# Side chains at the interface of a nanobody and an archease domain

The target was an archease domain-containing protein, possibly just one domain of it: MKYKVIDVAGDVGIRAEGASLEECFINSAFGLYSLITDLAQIEPAEEIEIIINEDNLENMLVSFLNELIFQFDTYGFLGKAISIEIKDNYLTARIKGEKFNPEKHERKLLVKAATYHNLVLKQEDSFWIAEIIFDI

The starting binder was this nanobody: EVQLVESGGGLVQAGGSLRLSCAASGFAVSDYLMDWYRQAPGKQRVVVASIEKFGFEAYSNSVKGRFTISRDNAKNTVYLQMNSLKPEDTAVYYCAALGLPGRPGGYDYWGQGTQVTVSS

In silico complex, binder last:
């Protein structure tokens, strides 16, 4: 997994990389979940499907991460195995994971939203880079 | 025609090892989320391991550290290496290819299953 937590003027974010756009989005999702809980404790027992329609890649990344935040906030869903295709204006994803259980999973940060603040999504040479700041 | 054919099951003593194979035809295993499921007698089918398009692996806690999922794209085959087997691993093991929603080829495909029996 290619992500790390970043701190920008007291705001919490992540930096993610990937050899493809899809891999970069997957690593961004893992970065988000790492702020919420310990990834090692998540089992791929259940699944959800996500379809995002956005007119550009930056909107698509923010919408995707905000959908993951929504799924956690509303249903307790934590992702572990992620399949994504990005084509035209659509992101389609199938995610295996499980519902948050306080006897099993550590609750770290409350993440309210992915934001556009200092958002980076770019391709450099042979890989993609994303940097996202979250509203905590 | 799309097919998934599991092989490598059998009878093994506790502590032993087996390697399951899932040979695919009609699609590339590298394009799908590939799962191994198992179903013990009278139980629901549950996932034990997953490998996604970019090679990230995930395991249920009951098999973590003992089982390893892998993929050989040249042979279009997915494997499950099962070590330190326990009687509670006794089940029919199924290979599945999980498609993405809302697109051509987005269907799920399942093999017929292979029996694994672990004696004490």
């Amino acid at each position: 997994m290619k992500y790390k937590v970043i701190d920008v003027a007291g705001d919490v974010g992540i930096r993610a990389e990937g050899a493809s756009l899809e891999e970069c989005f997957i690593n961004s999702a893992f970065g988000l979940y790492s702020l919420i809980t310990d990834l090692a404790q998540i089992e791929p027992a259940e699944e959800i499907e996500i379809i995002i329609n956005e007119d550009n890649l930056e909107n698509m990344l923010v919408s995707f991460l905000n959908e993951l935040i929504f799924q956690f906030d509303t249903y307790g869903f934590l992702g572990k195995a992620i399949s994504i295709e990005i084509k035209d204006n659509y992101l389609t994803a199938r995610i295996k994971g499980e519902k948050f259980n306080p006897e099993k999973h550590e609750r770290k940060l409350l993440v309210k939203a992915a934001t556009y603040h200092n958002l980076v999504l770019k391709q450099e040479d042979s890989f993609w880079i994303a940097e996202i700041i979250f509203d905590i | 025609e799309v097919q998934l054919v599991e092989s490598g099951g059998g009878l093994v003593q506790a502590g032993g090892s087996l390697r399951l194979s899932c040979a695919a035809s009609g699609f590339a295993v590298s394009d799908y989320l590939m799962d191994w499921y198992r179903q013990a007698p009278g139980k629901q089918r549950v996932v034990v391991a997953s490998i996604e398009k970019f090679g990230f692996e995930a395991y249920s806690n009951s098999v973590k550290g003992r089982f390893t999922i892998s993929r050989d794209n040249a042979k279009n085959t997915v494997y499950l290496q099962m070590n330190s087997l326990k009687p509670e691993d006794t089940a029919v093991y199924y290979c599945a290819a999980l498609g993405l929603p809302g697109r051509p080829g987005g269907y799920d495909y399942w093999g017929q299953g292979t029996q694994v029996t672990v004696s004490s």

Every structure here was computed, and every change in binding is a prediction rather than a measurement. Residues are numbered sequentially along each chain, without an antibody numbering scheme.

Let's begin with the site, which spanned strands, helices and a loop. On the strands, target K96 met binder L33, D35 and Y37. Nearby, the nanobody's CDR3 rested L98 and L100 on the sheet and made salt bridges to target E85 and R94. On the helical side, F54 and F56 of CDR2 covered target E22, E23, I26 and F30, while the binder's framework reached the target loop at E43 and P44.

Each candidate made one replacement in the current lead, initially the starting nanobody, and was compared with that lead.

## 1. R103K

With R103K in CDR3, predicted affinity fell sharply. The arginine had formed a salt bridge with target E85, and the lysine variant could not be placed reliably. Both side chains are positive, so charge alone was apparently insufficient; arginine's longer reach and broad guanidinium group may have mattered.

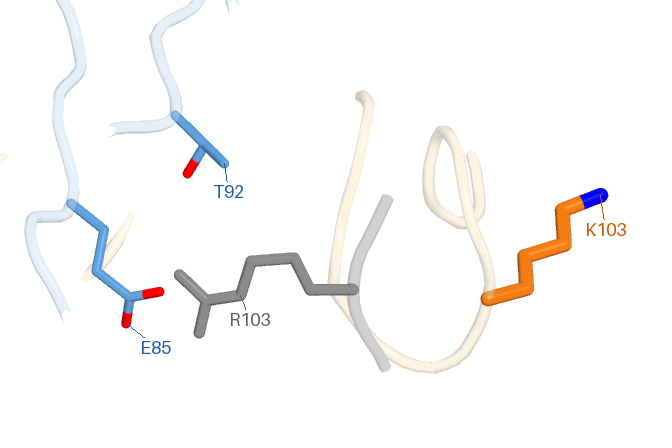
R103K laid onto the earlier pose, with the old side chain gray, the new one orange, and target E85 and T92 blue. Dashes in these pictures mark polar contacts in a single prediction; the discussion ignores those that don't recur across predictions.

## 2. L98Y

L98Y, also in CDR3, ranked far lower than the current lead. Leucine had rested against target R94, whose side chain offers a nonpolar stretch beneath its charged tip. With tyrosine, the binding geometry became uncertain, perhaps because the larger, rigid ring fitted that space poorly.

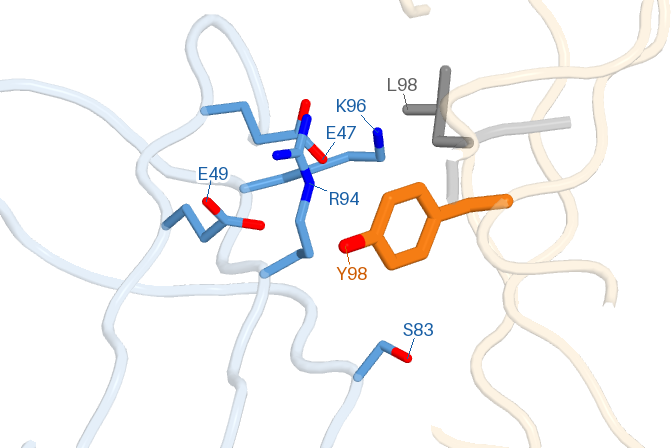
L98Y with target E47, E49, S83, R94 and K96.

## 3. L100R

By the model, L100R made the nanobody much less likely to bind. This CDR3 leucine had lain across target S83, E85 and A93. You might expect arginine to pair with that glutamate, but no dependable complex emerged. Compact nonpolar packing was probably worth more here than an added charge.

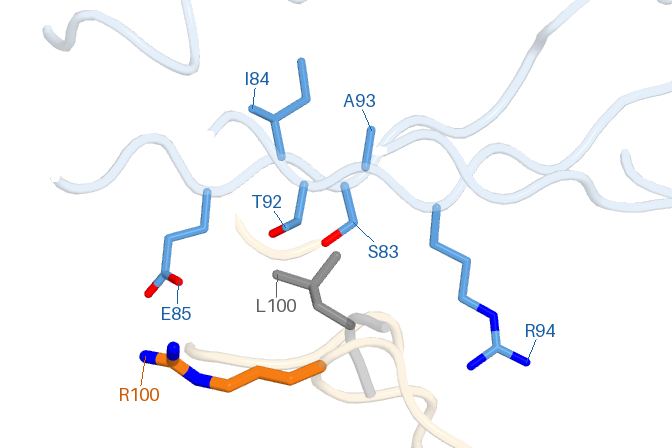
L100R overlaid on the earlier pose beside target S83, E85, A93 and R94.

## 4. S50Y

In CDR2, S50Y brought a steep fall in predicted affinity. Serine had only grazed target P44, A81 and K96, and the tyrosine variant had no well-defined placement. A plausible reading is crowding: a small residue can make little contact yet leave no room for a ring.

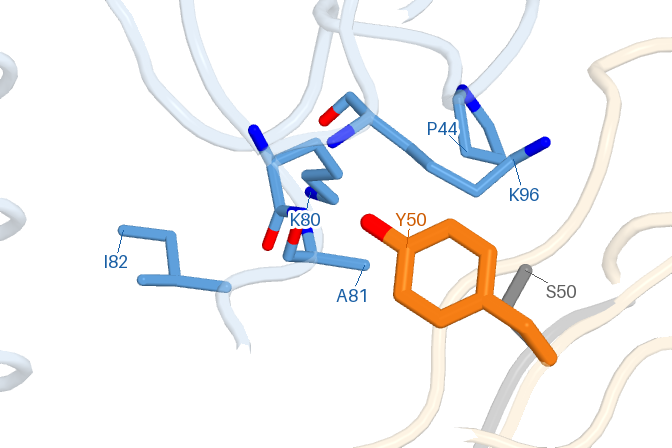
S50Y superimposed on the earlier pose near target P44, A81 and K96.

## 5. L33Y

The CDR1 replacement L33Y ranked far lower. Leucine had leaned on target K96, the lysine also held by binder D35 and Y37. The model gave no trustworthy arrangement with tyrosine, so we can only suspect that a broad ring disturbed this cluster.

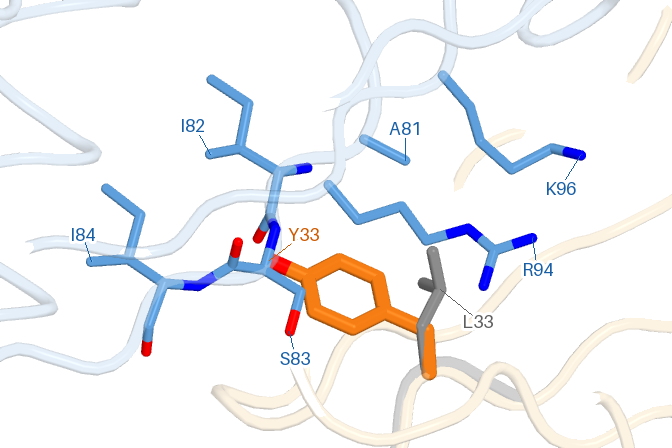
L33Y laid onto the earlier pose with target A81, I82, S83 and K96.

## 6. F56I

Predicted affinity fell with F56I in CDR2. Phenylalanine had covered I26 and F30 on a target helix, whereas the isoleucine variant's position was unresolved. Isoleucine is also hydrophobic, which suggests that this patch favored the reach and flat face of an aromatic ring.

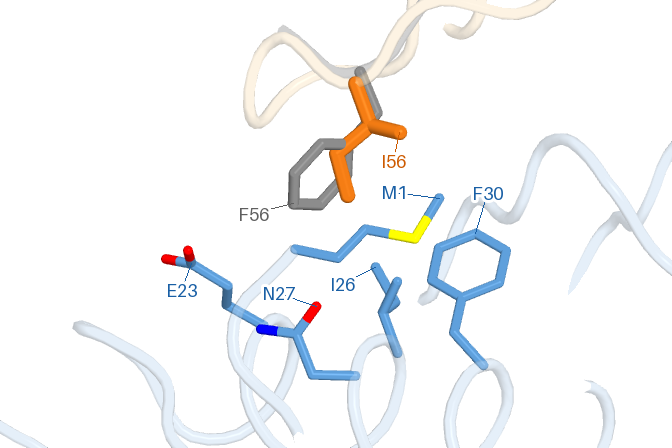
F56I with target M1, E23, I26, N27 and F30.

## 7. L33R

Back in CDR1, L33R left the binder far less likely to bind, by the model. Leucine's packing against target K96 gave way to an uncertain complex. Arginine would have brought positive charge near target K96 and R94, making repulsion a reasonable explanation, possibly compounded by its bulky tip.

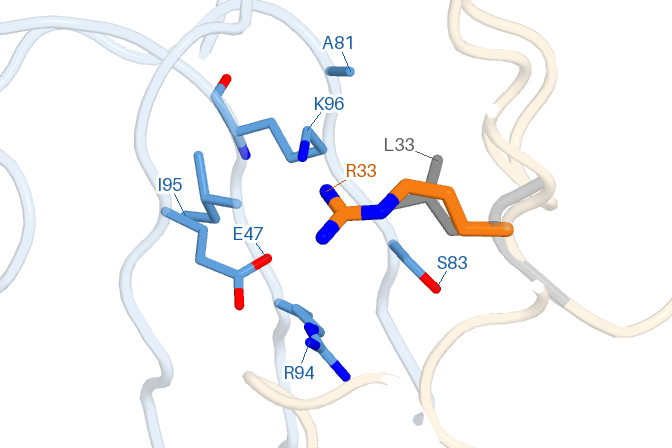
L33R overlaid on the earlier pose near target E47, R94 and K96.

## 8. L98G

The candidate carrying L98G ranked far below the current lead, still the starting nanobody. Glycine removed the side chain that had met target R94, and no convincing docking remained. It may also have loosened CDR3. Taken with the tyrosine result, this suggested a need for a medium-sized side chain.

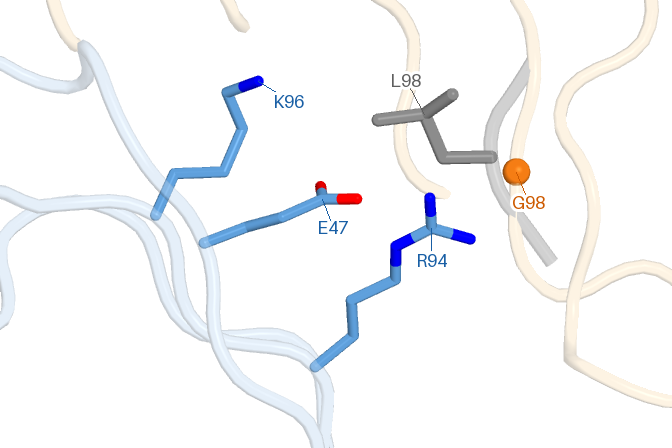
L98G superimposed on the earlier pose beside target E47, R94 and K96.

## 9. L33M

With L33M in CDR1, predicted affinity rose sharply, and this candidate became the current lead. Leucine had packed against target K96 alone; methionine kept that contact and extended to A81, I82 and S83 on the neighboring target strand.

Why might methionine suit a place where tyrosine and arginine had fared poorly? It is slender, flexible and uncharged, so it could plausibly follow the sheet's surface without wedging in a ring or adding charge beside the lysine. M33 was carried forward.

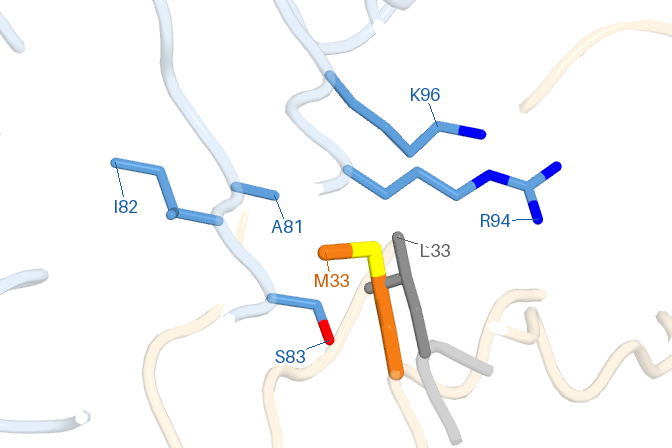
L33M with target A81, I82, S83, R94 and K96.

## 10. L100E

L100E ranked far lower than the new lead. There, the CDR3 leucine had contacted target S83, E85, A93 and R94; with glutamate, the complex could not be modelled with confidence. Repulsion from target E85 was possible, but since arginine had also ranked poorly, lost nonpolar packing was the simpler shared explanation.

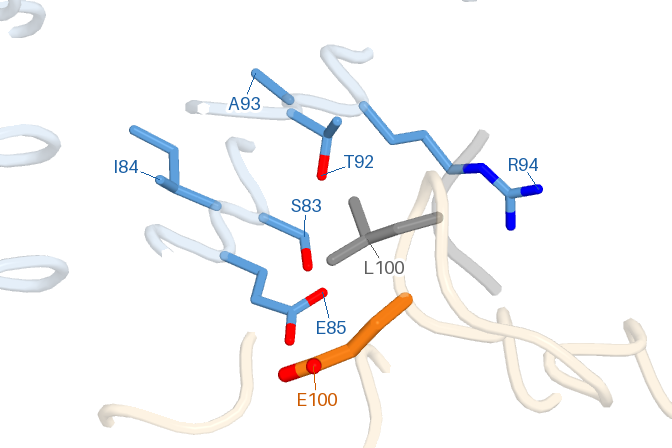
L100E beside target S83, E85, A93 and R94.

## 11. G102Y

By the model, G102Y in CDR3 made binding less likely. Glycine had no consistent contact with the target. Tyrosine merely brushed target I51, while binder L100 gained packing against target T92. Those contacts did not explain the decline, though the loop may have relied on glycine's backbone freedom.

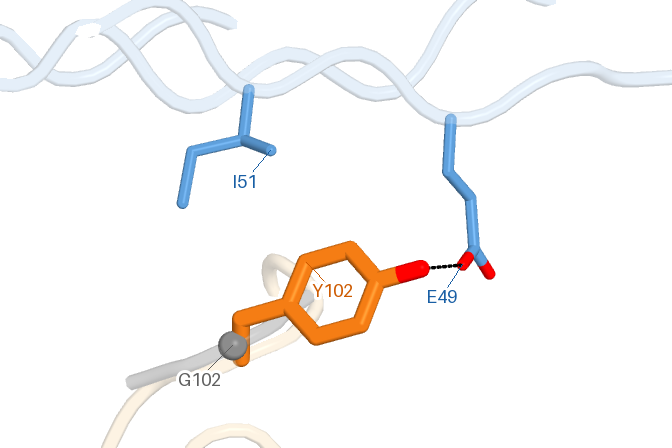
G102Y with target E49 and I51.

## 12. Y59H

Predicted affinity fell a long way with Y59H in CDR2. Tyrosine had made glancing contact with E43 and P44 in the target loop, and histidine retained only the touch on P44. So small a difference in contacts left the size of the fall unexplained.

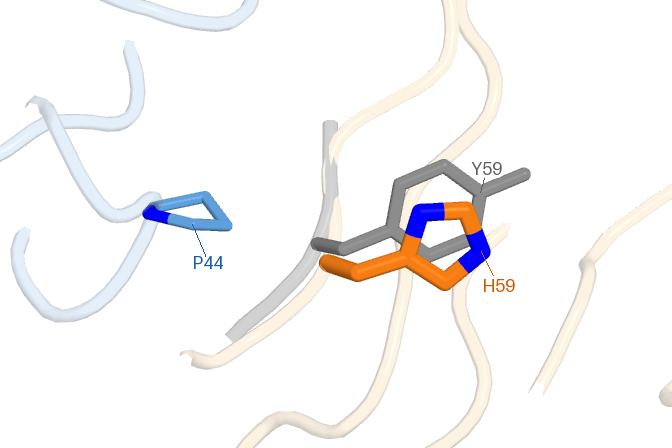
Y59H next to target P44.

## 13. M33I

M33I, in CDR1, ranked far below the current lead. Methionine had spanned target A81, I82, S83 and K96, while the isoleucine variant found no reliable orientation. Isoleucine is shorter and branches close to the backbone. As with leucine, being hydrophobic apparently could not substitute for methionine's shape and reach.

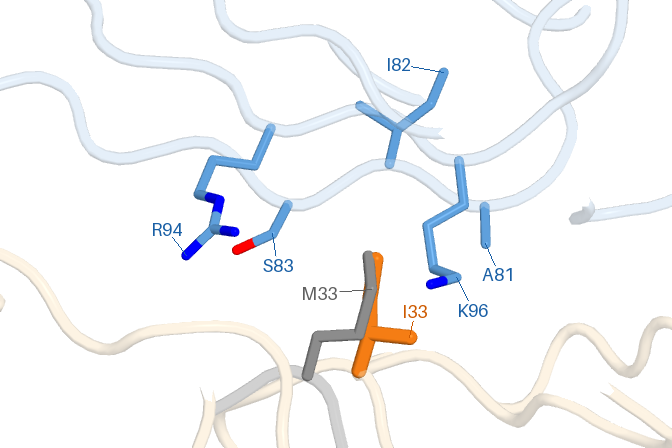
M33I with target A81, I82, S83 and K96.

## 14. E52R

The CDR2 charge reversal E52R made the nanobody much less likely to bind, according to the model. Glutamate had lightly touched target I26, F30, K80, A81 and I82, where helix meets sheet. The arginine variant's placement was doubtful. Its longer side chain may have crowded that junction or been repelled by target K80.

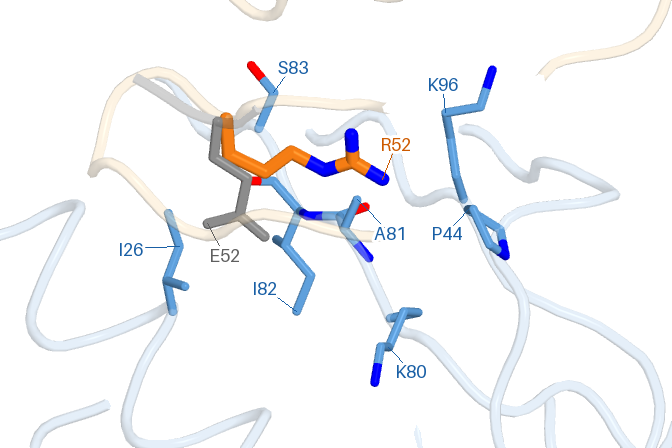
E52R laid onto the earlier pose near target I26, K80, A81 and I82.

## 15. F56Y

F56Y in CDR2 ranked far higher and became the current lead. In the preceding lead, phenylalanine had packed against target M1, I26 and F30. Tyrosine preserved those contacts, added packing against target E23, and formed hydrogen bonds to target E23 and N27. Elsewhere, binder L100 picked up target T92.

The chemical difference was just a hydroxyl group. The likely lesson is that the ring matched the helix's hydrophobic patch while the hydroxyl engaged its polar rim. Y56 was carried forward alongside M33.

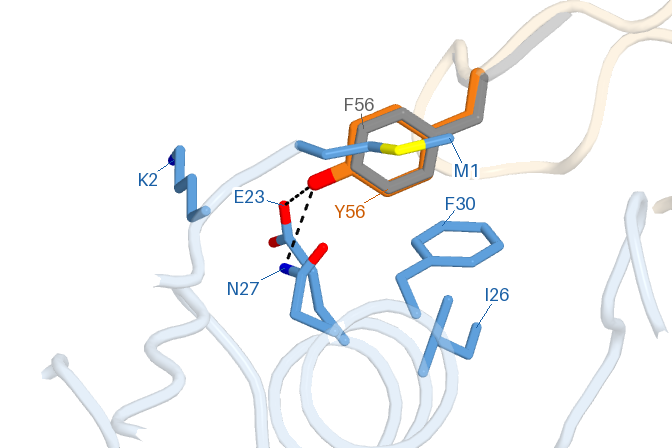
F56Y with target M1, E23, I26, N27 and F30.

## 16. L98D

With L98D in CDR3, predicted affinity fell steeply. Leucine had packed against target R94. Aspartate formed salt bridges with target R94 and K96, but it also sat near the negative target E47, as binder D108 now did.

The loop's other contacts shifted too. Binder G99 lost its backbone hydrogen bond to target R94 while binder G105 gained one, and binder L100 came away from target S83 and E85. Repulsion and lost packing seem to have outweighed the new salt bridges.

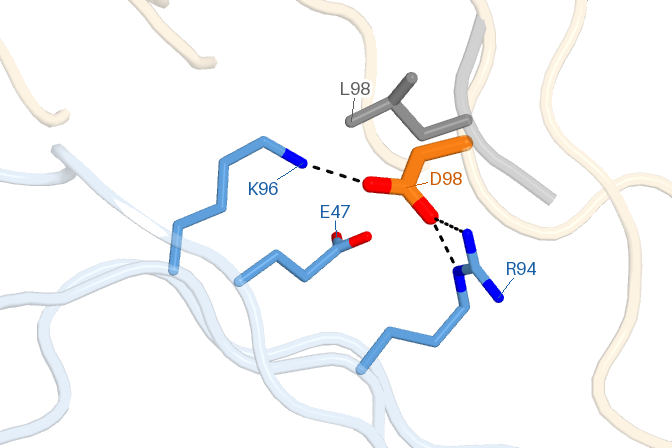
L98D beside target E47, R94 and K96.

## What this target wants from a binder

The best design of the series carried L33M/F56Y. It ranked far higher than the start, and its interface was predicted with confidence.

Its sequence was: EVQLVESGGGLVQAGGSLRLSCAASGFAVSDYMMDWYRQAPGKQRVVVASIEKFGYEAYSNSVKGRFTISRDNAKNTVYLQMNSLKPEDTAVYYCAALGLPGRPGGYDYWGQGTQVTVSS

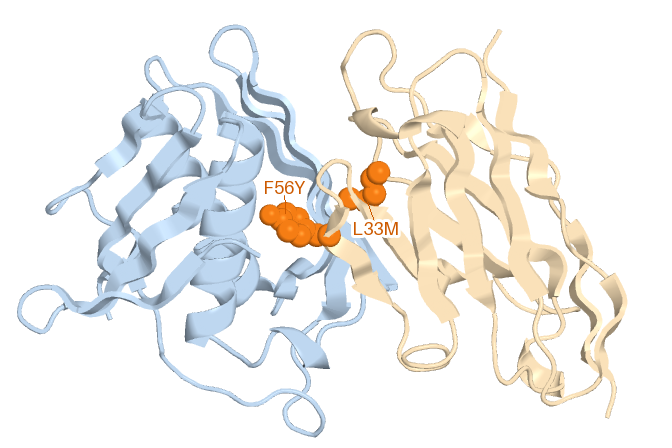
The whole final complex, with the target pale blue, the binder pale orange and the L33M/F56Y side chains as orange spheres.

So what should you take away? At binder position 33, the predictions favored a flexible, unbranched, nonpolar side chain, with methionine reaching from target K96 to A81, I82 and S83. At binder position 56, they favored an aromatic ring with a polar tip, with tyrosine covering target I26 and F30 and hydrogen bonding to E23 and N27.

In CDR3, they favored keeping leucines at 98 and 100 against the sheet, and arginine at 103 opposite target E85, although that arginine also lay near the positive target K87 in the final complex. Other modelled contacts were never varied: binder D35 and Y37 with target K96, binder D108 with target R94, binder F54 on the helix, and binder N61 with target E43.

The predictions argued against charged residues in place of the nonpolar ones at binder positions 33, 98 and 100, rings at 33, 50 and 98, and stripping the side chain from 98 or the ring from 56. They also preferred binder S50, E52, Y59 and G102 to the replacements tried, despite their sparse contacts. Even on this highly charged surface, a well-fitted neutral side chain was predicted to serve better than an extra charge.